# Designing a minibinder against a DUF2824 family protein

The target is a DUF2824 family protein from Lahexavirus, possibly just one domain of it. Its site combines a strand surface, where aromatic side chains lie among charged ones, with a neighbouring helix and loops. The starting design, a 94-residue minibinder, meets it with two helices, their connecting loop and a C-terminal tail.

Target sequence: MYTFRKTTLSELKGDIDLEEVVTPLLTDDVNLEEVLTELERIPLISVTLGSGEALGFFLYEPVGSSVETHAFIPVCNRNRSMAILRAFRRYLTEGCGFERIYTTVTGDFSYIVRALRMIGFKQFFREDGIVSKNGTLYDLYHLEYIKE

Starting binder: MEEYEIGEDYRVELEFYDDPDDIRLRVRVFDRDSEEPLEDMTVRGGPARNLYRRLLNLFKIYDEQGDISAERVIEIALFRARRALRGLDFFFAV

Here is the predicted structure of the unmutated complex.
């Protein structure tokens, strides 16, 4: 059973290699230190299995009845991604009562786009070639889950 | 200053200062005819230039495609502006 709880970046450092999970997300105009500094200012939610170490974490930014979120799941836990994302969707909609979950995914993470679609997210918008990472342009996918 | 009408209900004003020593973007969102903004944010530095390009692209797609609601366009614009204001001008990988 996956458990979600509010946490801080400082608490996560012992469990998660922050450089590993953040570096692939960096666009060409930001660096790791800037992103880590700003992540200290944002509400975060960790996911654990049982009483173990954090398996990953999420940004958590509510706006009205909607919530924007992004997942940070280490490669070693990638095989659990769909189960974690499905559990988190349920946590946000049934546990927290949000009516809508919104997220974005860049094209270099097509596996995550497919996983989100499989758990009921719908792509409603795509921006072609708007994200630059190491000189490569990626599309940006906009996805949402609407609570039934 | 640039103005964008987003659907029937919203107006967005963008003021981009491309001064190499002080790059800034001011983003103001209004109910269409209101003089008081619903949101008023000023982003500085590299994040301002990236936000400006991304907002122009977003509004262009809105004008061309027509299948996305004005409310969703404004929501995306505001999420981007808030992240750029904090220096997080990306949000990628779920």
């Amino acid at each position: 059973m996956y458990t979600f709880r509010k946490t801080t970046l400082s608490e996560l450092k012992g469990d998660i290699d922050l450089e590993e999970v953040v570096t692939p997300l960096l666009t060409d105009d930001v660096n790791l230190e800037e992103v880590l500094t700003e992540l200290e200012r944002i509400p975060l939610i960790s996911v654990t299995l049982g009483s173990g170490e954090a398996l990953g974490f999420f940004l958590y930014e509510p706006v009205g009845s909607s919530v924007e979120t992004h997942a940070f799941i280490p490669v070693c836990n990638r095989n659990r991604s769909m189960a974690i994302l499905r559990a988190f969707r349920r946590y946000l909609t049934e546990g927290c009562g949000f009516e809508r979950i919104y997220t974005t995914v860049t094209g270099d993470f097509s596996y995550i786009v497919r996983a989100l679609r499989m758990i009921g997210f719908k792509q409603f918008f795509r921006e072609d070639g708007i994200v630059s990472k190491n000189g490569t342009l990626y599309d940006l996918y906009h996805l949402e889950y609407i609570k039934e | 200053m640039e103005e964008y009408e987003i659907g029937e209900d919203y107006r967005v004003e963008l003021e981009f200062y491309d001064d190499p020593d002080d790059i800034r973007l001011r983003v103001r969102v209004f109910d269409r005819d209101s003089e008081e903004p619903l949101e008023d944010m000023t982003v500085r530095g590299g994040p301002a230039r990236n936000l400006y390009r991304r907002l122009l692209n977003l509004f262009k797609i809105y004008d061309e495609q027509g299948d996305i609601s004005a409310e969703r366009v404004i929501e995306i614009a505001l999420f981007r502006a808030r992240r750029a204001l904090r220096g997080l001008d990306f949000f990628f990988a779920v």

Nothing here is measured: every structure and every effect on binding is a computed prediction. Each step edits the binder and is compared with the parent sequence, meaning the best design so far.

## 1. Positions 57 and 75

Together, p.Asn57Lys and p.Glu75Trp are predicted to leave binding about the same. In helix 1, Asn57 only grazes the target, and lysine finds no lasting partner. In helix 2, Glu75 forms a salt bridge with target Arg100, whereas tryptophan rests against target Arg100 and Tyr102. Aromatic packing may offset the lost charge pair. The parent sequence stays.

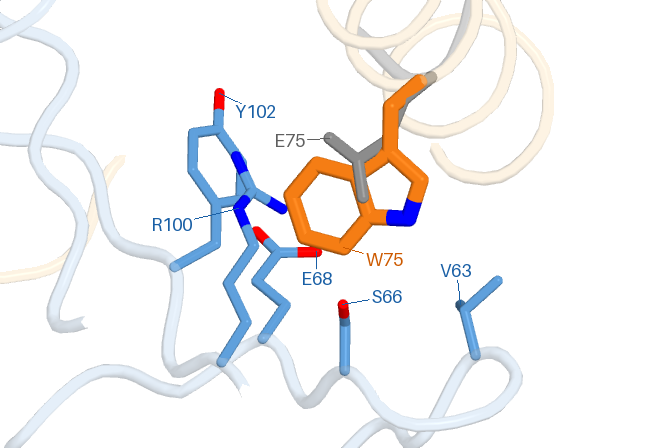
The edit p.Glu75Trp, old side chain gray and new orange, with target Arg100 and Tyr102 in blue. Each close-up shows one of several predicted models, with close polar atoms joined by dashes; a bond that most other predictions lack is treated as absent in the text.

## 2. Positions 50 and 83

The pair p.Asn50Gln and p.Arg83Lys makes little difference to predicted binding. In helix 1, Asn50 hydrogen-bonds to target Asp29; in helix 2, Arg83 forms a salt bridge with target Glu68. Both replacements merely brush those partners, suggesting that neither link is essential here. Neither edit is kept.

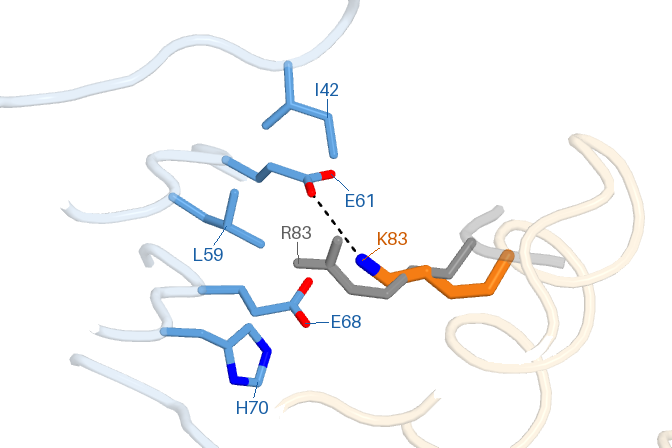
The edit p.Arg83Lys, with target Glu61, Glu68 and His70.

## 3. Position 58

The edit p.Leu58Lys is predicted to impair binding severely. Leu58, in helix 1, lies against target Phe125; with lysine, the binder has no reliable placement, so new contacts cannot be read. Burying a charge at a hydrophobic contact is the likely cost. Leucine stays.

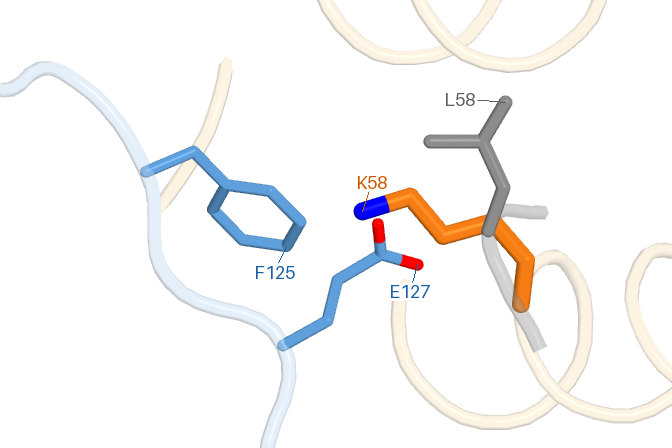
The edit p.Leu58Lys, with target Phe125 and Glu127.

## 4. Position 79

The edit p.Phe79Arg is predicted to improve binding. Phe79, in helix 2, covers target Val63, Glu68 and Tyr102. Arginine gives up the valine but keeps the other partners, now forming a salt bridge with the glutamate. Its long, positively tipped side chain probably suits this partly acidic patch, despite the nearby positive charge of target Arg100. This becomes the parent sequence.

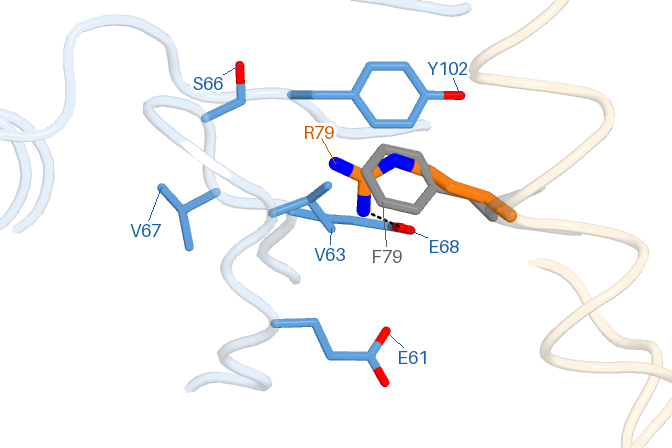
The edit p.Phe79Arg, with target Val63, Glu68 and Tyr102.

## 5. Position 90

With p.Phe90Ser, predicted binding is essentially unchanged. In the tail, Phe90 touches target Thr27, Val30 and Val35. Serine retains target Val30 and hydrogen-bonds to target Glu38, including through its backbone. Polar bonds appear to compensate for lost hydrophobic surface, but the edit is not adopted.

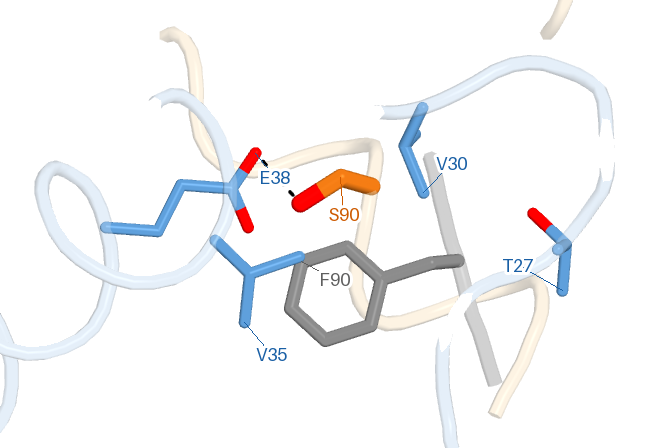
The edit p.Phe90Ser, with target Thr27, Val30, Val35 and Glu38.

## 6. Positions 80 and 93

Combining p.Arg80Trp and p.Ala93Leu is predicted to impair binding. In helix 2, Arg80 pairs with target Glu127; tryptophan touches that residue but cannot balance its charge. In the tail, position 93 moves from target Phe109 to His70. Binder Ile76 also loses target Phe125 and His142. Either edit could be responsible, and both are dropped.

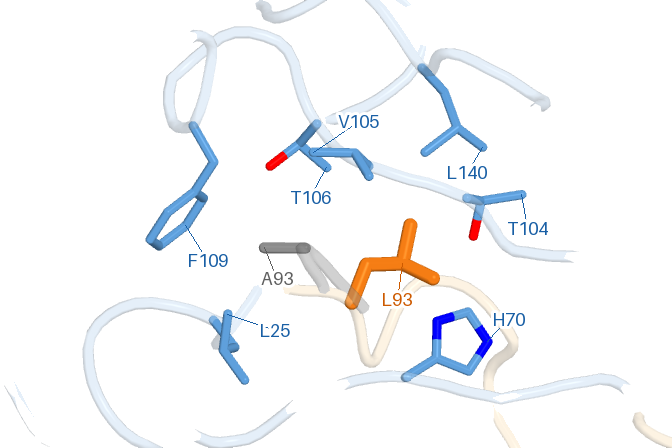
The edit p.Ala93Leu, with target His70 and Phe109.

## 7. Positions 61 and 68

The edits p.Ile61Asn and p.Ile68Val are predicted to improve binding. In helix 1, Asn61 keeps isoleucine's contacts with target Phe125 and Glu127, and its amide adds a hydrogen bond to the backbone of target Asp128. In the connecting loop, Val68 sits against target Phe124 and Phe125, as isoleucine does. The new bond is a plausible explanation, although neither edit is tested alone. Both enter the parent sequence.

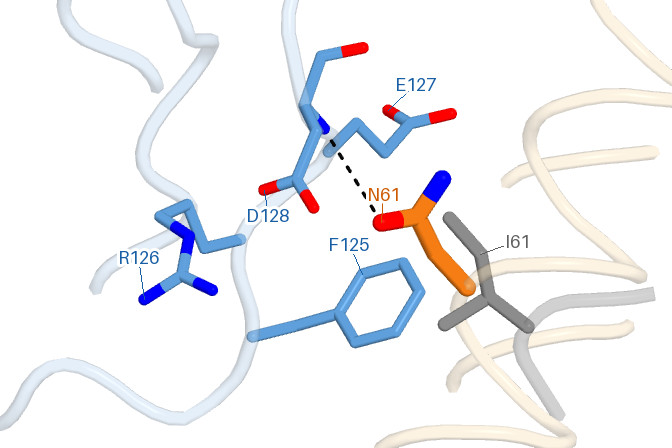
The edit p.Ile61Asn, with target Phe125, Glu127 and Asp128.

## 8. Positions 72 and 76

Predicted binding is greatly impaired by p.Arg72Glu with p.Ile76Met, both in helix 2. Arg72 forms a salt bridge with target Glu144; glutamate pairs with target Arg100 instead, and binder Glu75 loses its own bridge to that arginine. Met76 keeps isoleucine's contacts with target Phe125 and His142 and adds Phe124. The disrupted charge network seems the likelier cause, though methionine may contribute. Both are discarded.

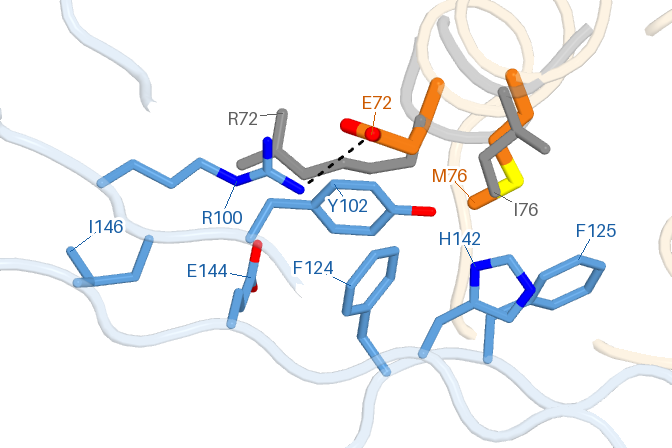
The edits p.Arg72Glu and p.Ile76Met, with target Arg100, Phe125, His142 and Glu144.

## 9. Position 90

On the current parent sequence, p.Phe90Ser is again predicted to have little effect on binding. Phenylalanine now touches target Val30, Glu34, Val35 and Glu38; serine keeps target Val30 and hydrogen-bonds to target Glu38. The ring appears dispensable, but the parent sequence stands.

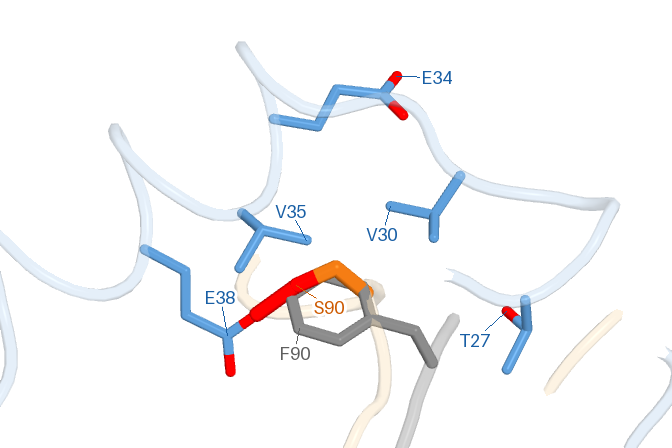
The edit p.Phe90Ser, with target Val30, Glu34, Val35 and Glu38.

## 10. Position 91

The edit p.Phe91Leu leaves predicted binding much as it is. In the tail, Phe91 lies against target Ile130, Val131 and Leu140, while the smaller leucine reaches only target Ile130. The lost packing may contribute little. The edit is not carried forward.

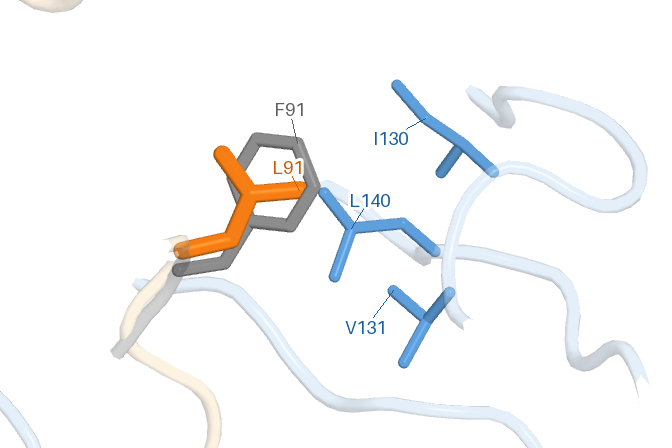
The edit p.Phe91Leu, with target Ile130, Val131 and Leu140.

## 11. Positions 50, 86, 90 and 91

Together, p.Asn50Arg, p.Arg86Glu, p.Phe90Ser and p.Phe91Leu are predicted to improve binding. Where Asn50 now scarcely reaches target Asp29, arginine forms a salt bridge and bonds to its backbone. At the end of helix 2, Arg86 pairs with target Glu38 but sits near the positive target Arg41; Glu86 removes that repulsion and bonds to this arginine through its backbone.

In the tail, Ser90 hydrogen-bonds to target Glu38, while Leu91 leaves the patch around target Ile130 for target Glu38, Leu39 and Leu59. Both tail edits are neutral alone, so the gain may come from the other edits or from the combination. All four join the parent sequence.

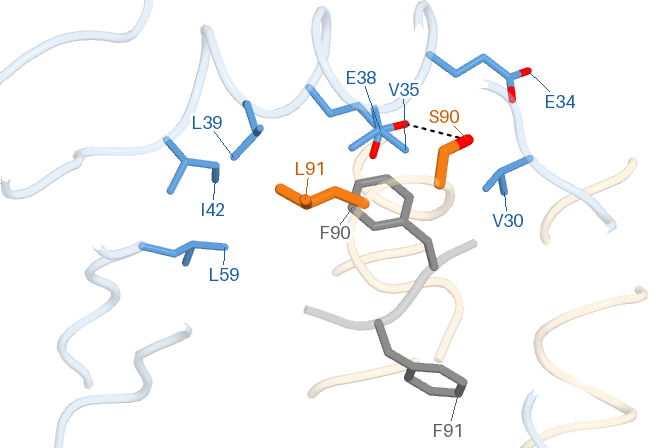
The edits p.Phe90Ser and p.Phe91Leu, with the old binder laid onto the new pose beside target Val30, Glu38, Leu39 and Leu59.

## 12. Positions 83, 88, 92 and 94

The set p.Arg83Val, p.Leu88Gln, p.Phe92Asn and p.Val94Gly is predicted to impair binding sharply. Valine cannot replace Arg83's salt bridges to target Glu61 and Glu68. In the tail, Gln88 trades packing against target Glu38, Arg41 and Ile42 for a hydrogen bond to the glutamate. Asn92 loses target Leu59 and Glu61, and Gly94 loses target Val131 and Leu140. Charge pairing and hydrophobic cover disappear together, so no single edit can be blamed. None is kept.

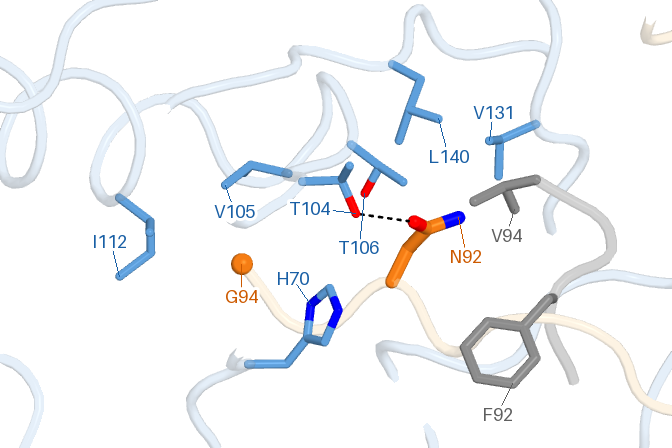
The edits p.Phe92Asn and p.Val94Gly, with the old binder laid onto the new pose beside target His70, Thr104, Val131 and Leu140.

## 13. Positions 88 to 91

Introducing p.Leu88Phe, p.Asp89Phe, p.Ser90Phe and p.Leu91Phe is predicted to impair binding. Phe88 loses leucine's contact with target Ile42. Phe89 gains a backbone bond to target Glu38, which aspartate only skims. Phe90 and Phe91 find no stable partners, forfeiting their predecessors' packing and bonds to that glutamate. Consecutive rings probably fit poorly against the target's helix. The parent sequence is retained.

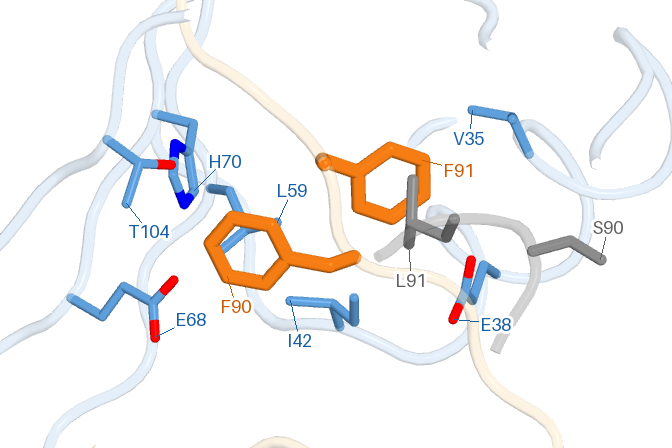
The edits p.Ser90Phe and p.Leu91Phe, with the old binder laid onto the new pose beside target Val35, Glu38 and Leu59.

## 14. Positions 61, 65, 68 and 75

Predicted binding is impaired by p.Asn61Ile, p.Gln65Trp, p.Val68Met and p.Glu75Trp together. Ile61 cannot make asparagine's bond to the backbone of target Asp128. Further along helix 1, Gln65 touches target Phe125 and bonds to the backbone of target Arg126; tryptophan does neither. Met68 preserves valine's contacts, and Trp75 exchanges the bridge to target Arg100 for packing against target Val63 and Tyr102. The lost backbone bonds may matter most, consistent with step 7. These edits are set aside.

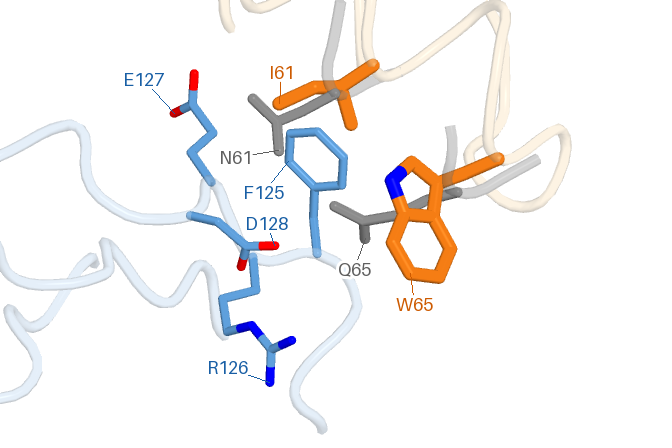
The edits p.Asn61Ile and p.Gln65Trp, with target Phe125, Arg126 and Asp128.

## 15. Positions 76, 80, 90 and 91

The combination p.Ile76Leu, p.Arg80Tyr, p.Ser90Tyr and p.Leu91Phe is predicted to impair binding. Leu76 keeps isoleucine's partners, but Tyr80 replaces the salt bridge to target Glu127 with a hydrogen bond and packing. Tyr90 and Phe91 lose the hydrogen bonds to target Glu38, and Phe91 leaves target Leu39 and Leu59. The pose shifts, and binder Arg50 releases target Asp29. Added bulk may be displacing the binder, though the edits cannot be separated. None is adopted.

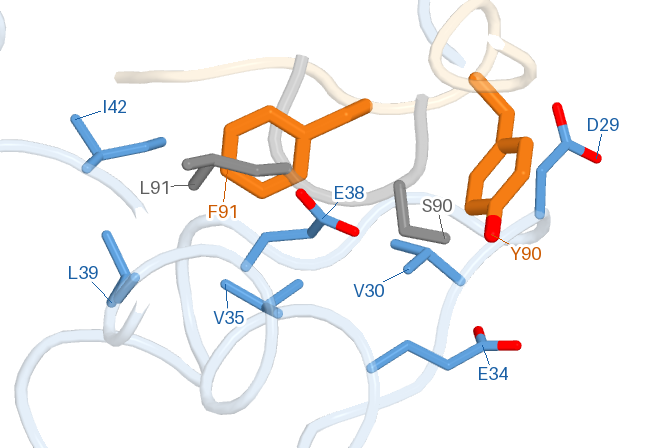
The edits p.Ser90Tyr and p.Leu91Phe, with target Val30, Val35, Glu38 and Leu39.

## What this target wants

The best design comes from step 11 and carries p.Asn50Arg, p.Ile61Asn, p.Ile68Val, p.Phe79Arg, p.Arg86Glu, p.Phe90Ser and p.Phe91Leu. Its interface is modelled confidently, and it is predicted to bind far better than the starting design.

Final binder: MEEYEIGEDYRVELEFYDDPDDIRLRVRVFDRDSEEPLEDMTVRGGPARRLYRRLLNLFKNYDEQGDVSAERVIEIALRRARRALEGLDSLFAV

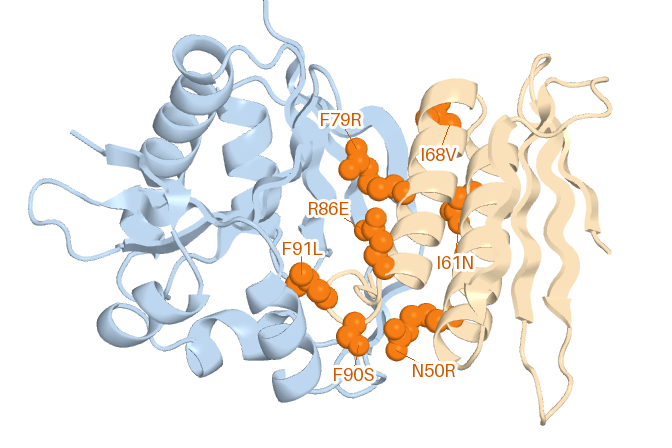
The whole final complex, target pale blue and binder pale orange, with side chains that differ from the start as orange spheres.

The predictions favor an aliphatic core of binder Leu58, Val68 and Ile76 around target Phe125, bordered by amides at binder positions 61 and 65 that bond to the target's backbone. They favor binder arginines facing target acids: Arg50 to Asp29, Arg72 to Glu144, Arg79 to Glu68, Arg80 to Glu127, and Arg83 to Glu61 and Glu68. Along the tail, they favor hydrophobic residues at 88, 91, 92 and 94, with a small polar residue at 90 beside target Glu38.

Only the gain from arginine at 79 and the loss from lysine at 58 are isolated; the other preferences are inferred from combined edits and contacts. The predictions argue against a charge at binder position 58 and, more tentatively, against reversing the charge at 72, placing aromatics at 80, or either stripping the tail of hydrophobic side chains or crowding it with rings.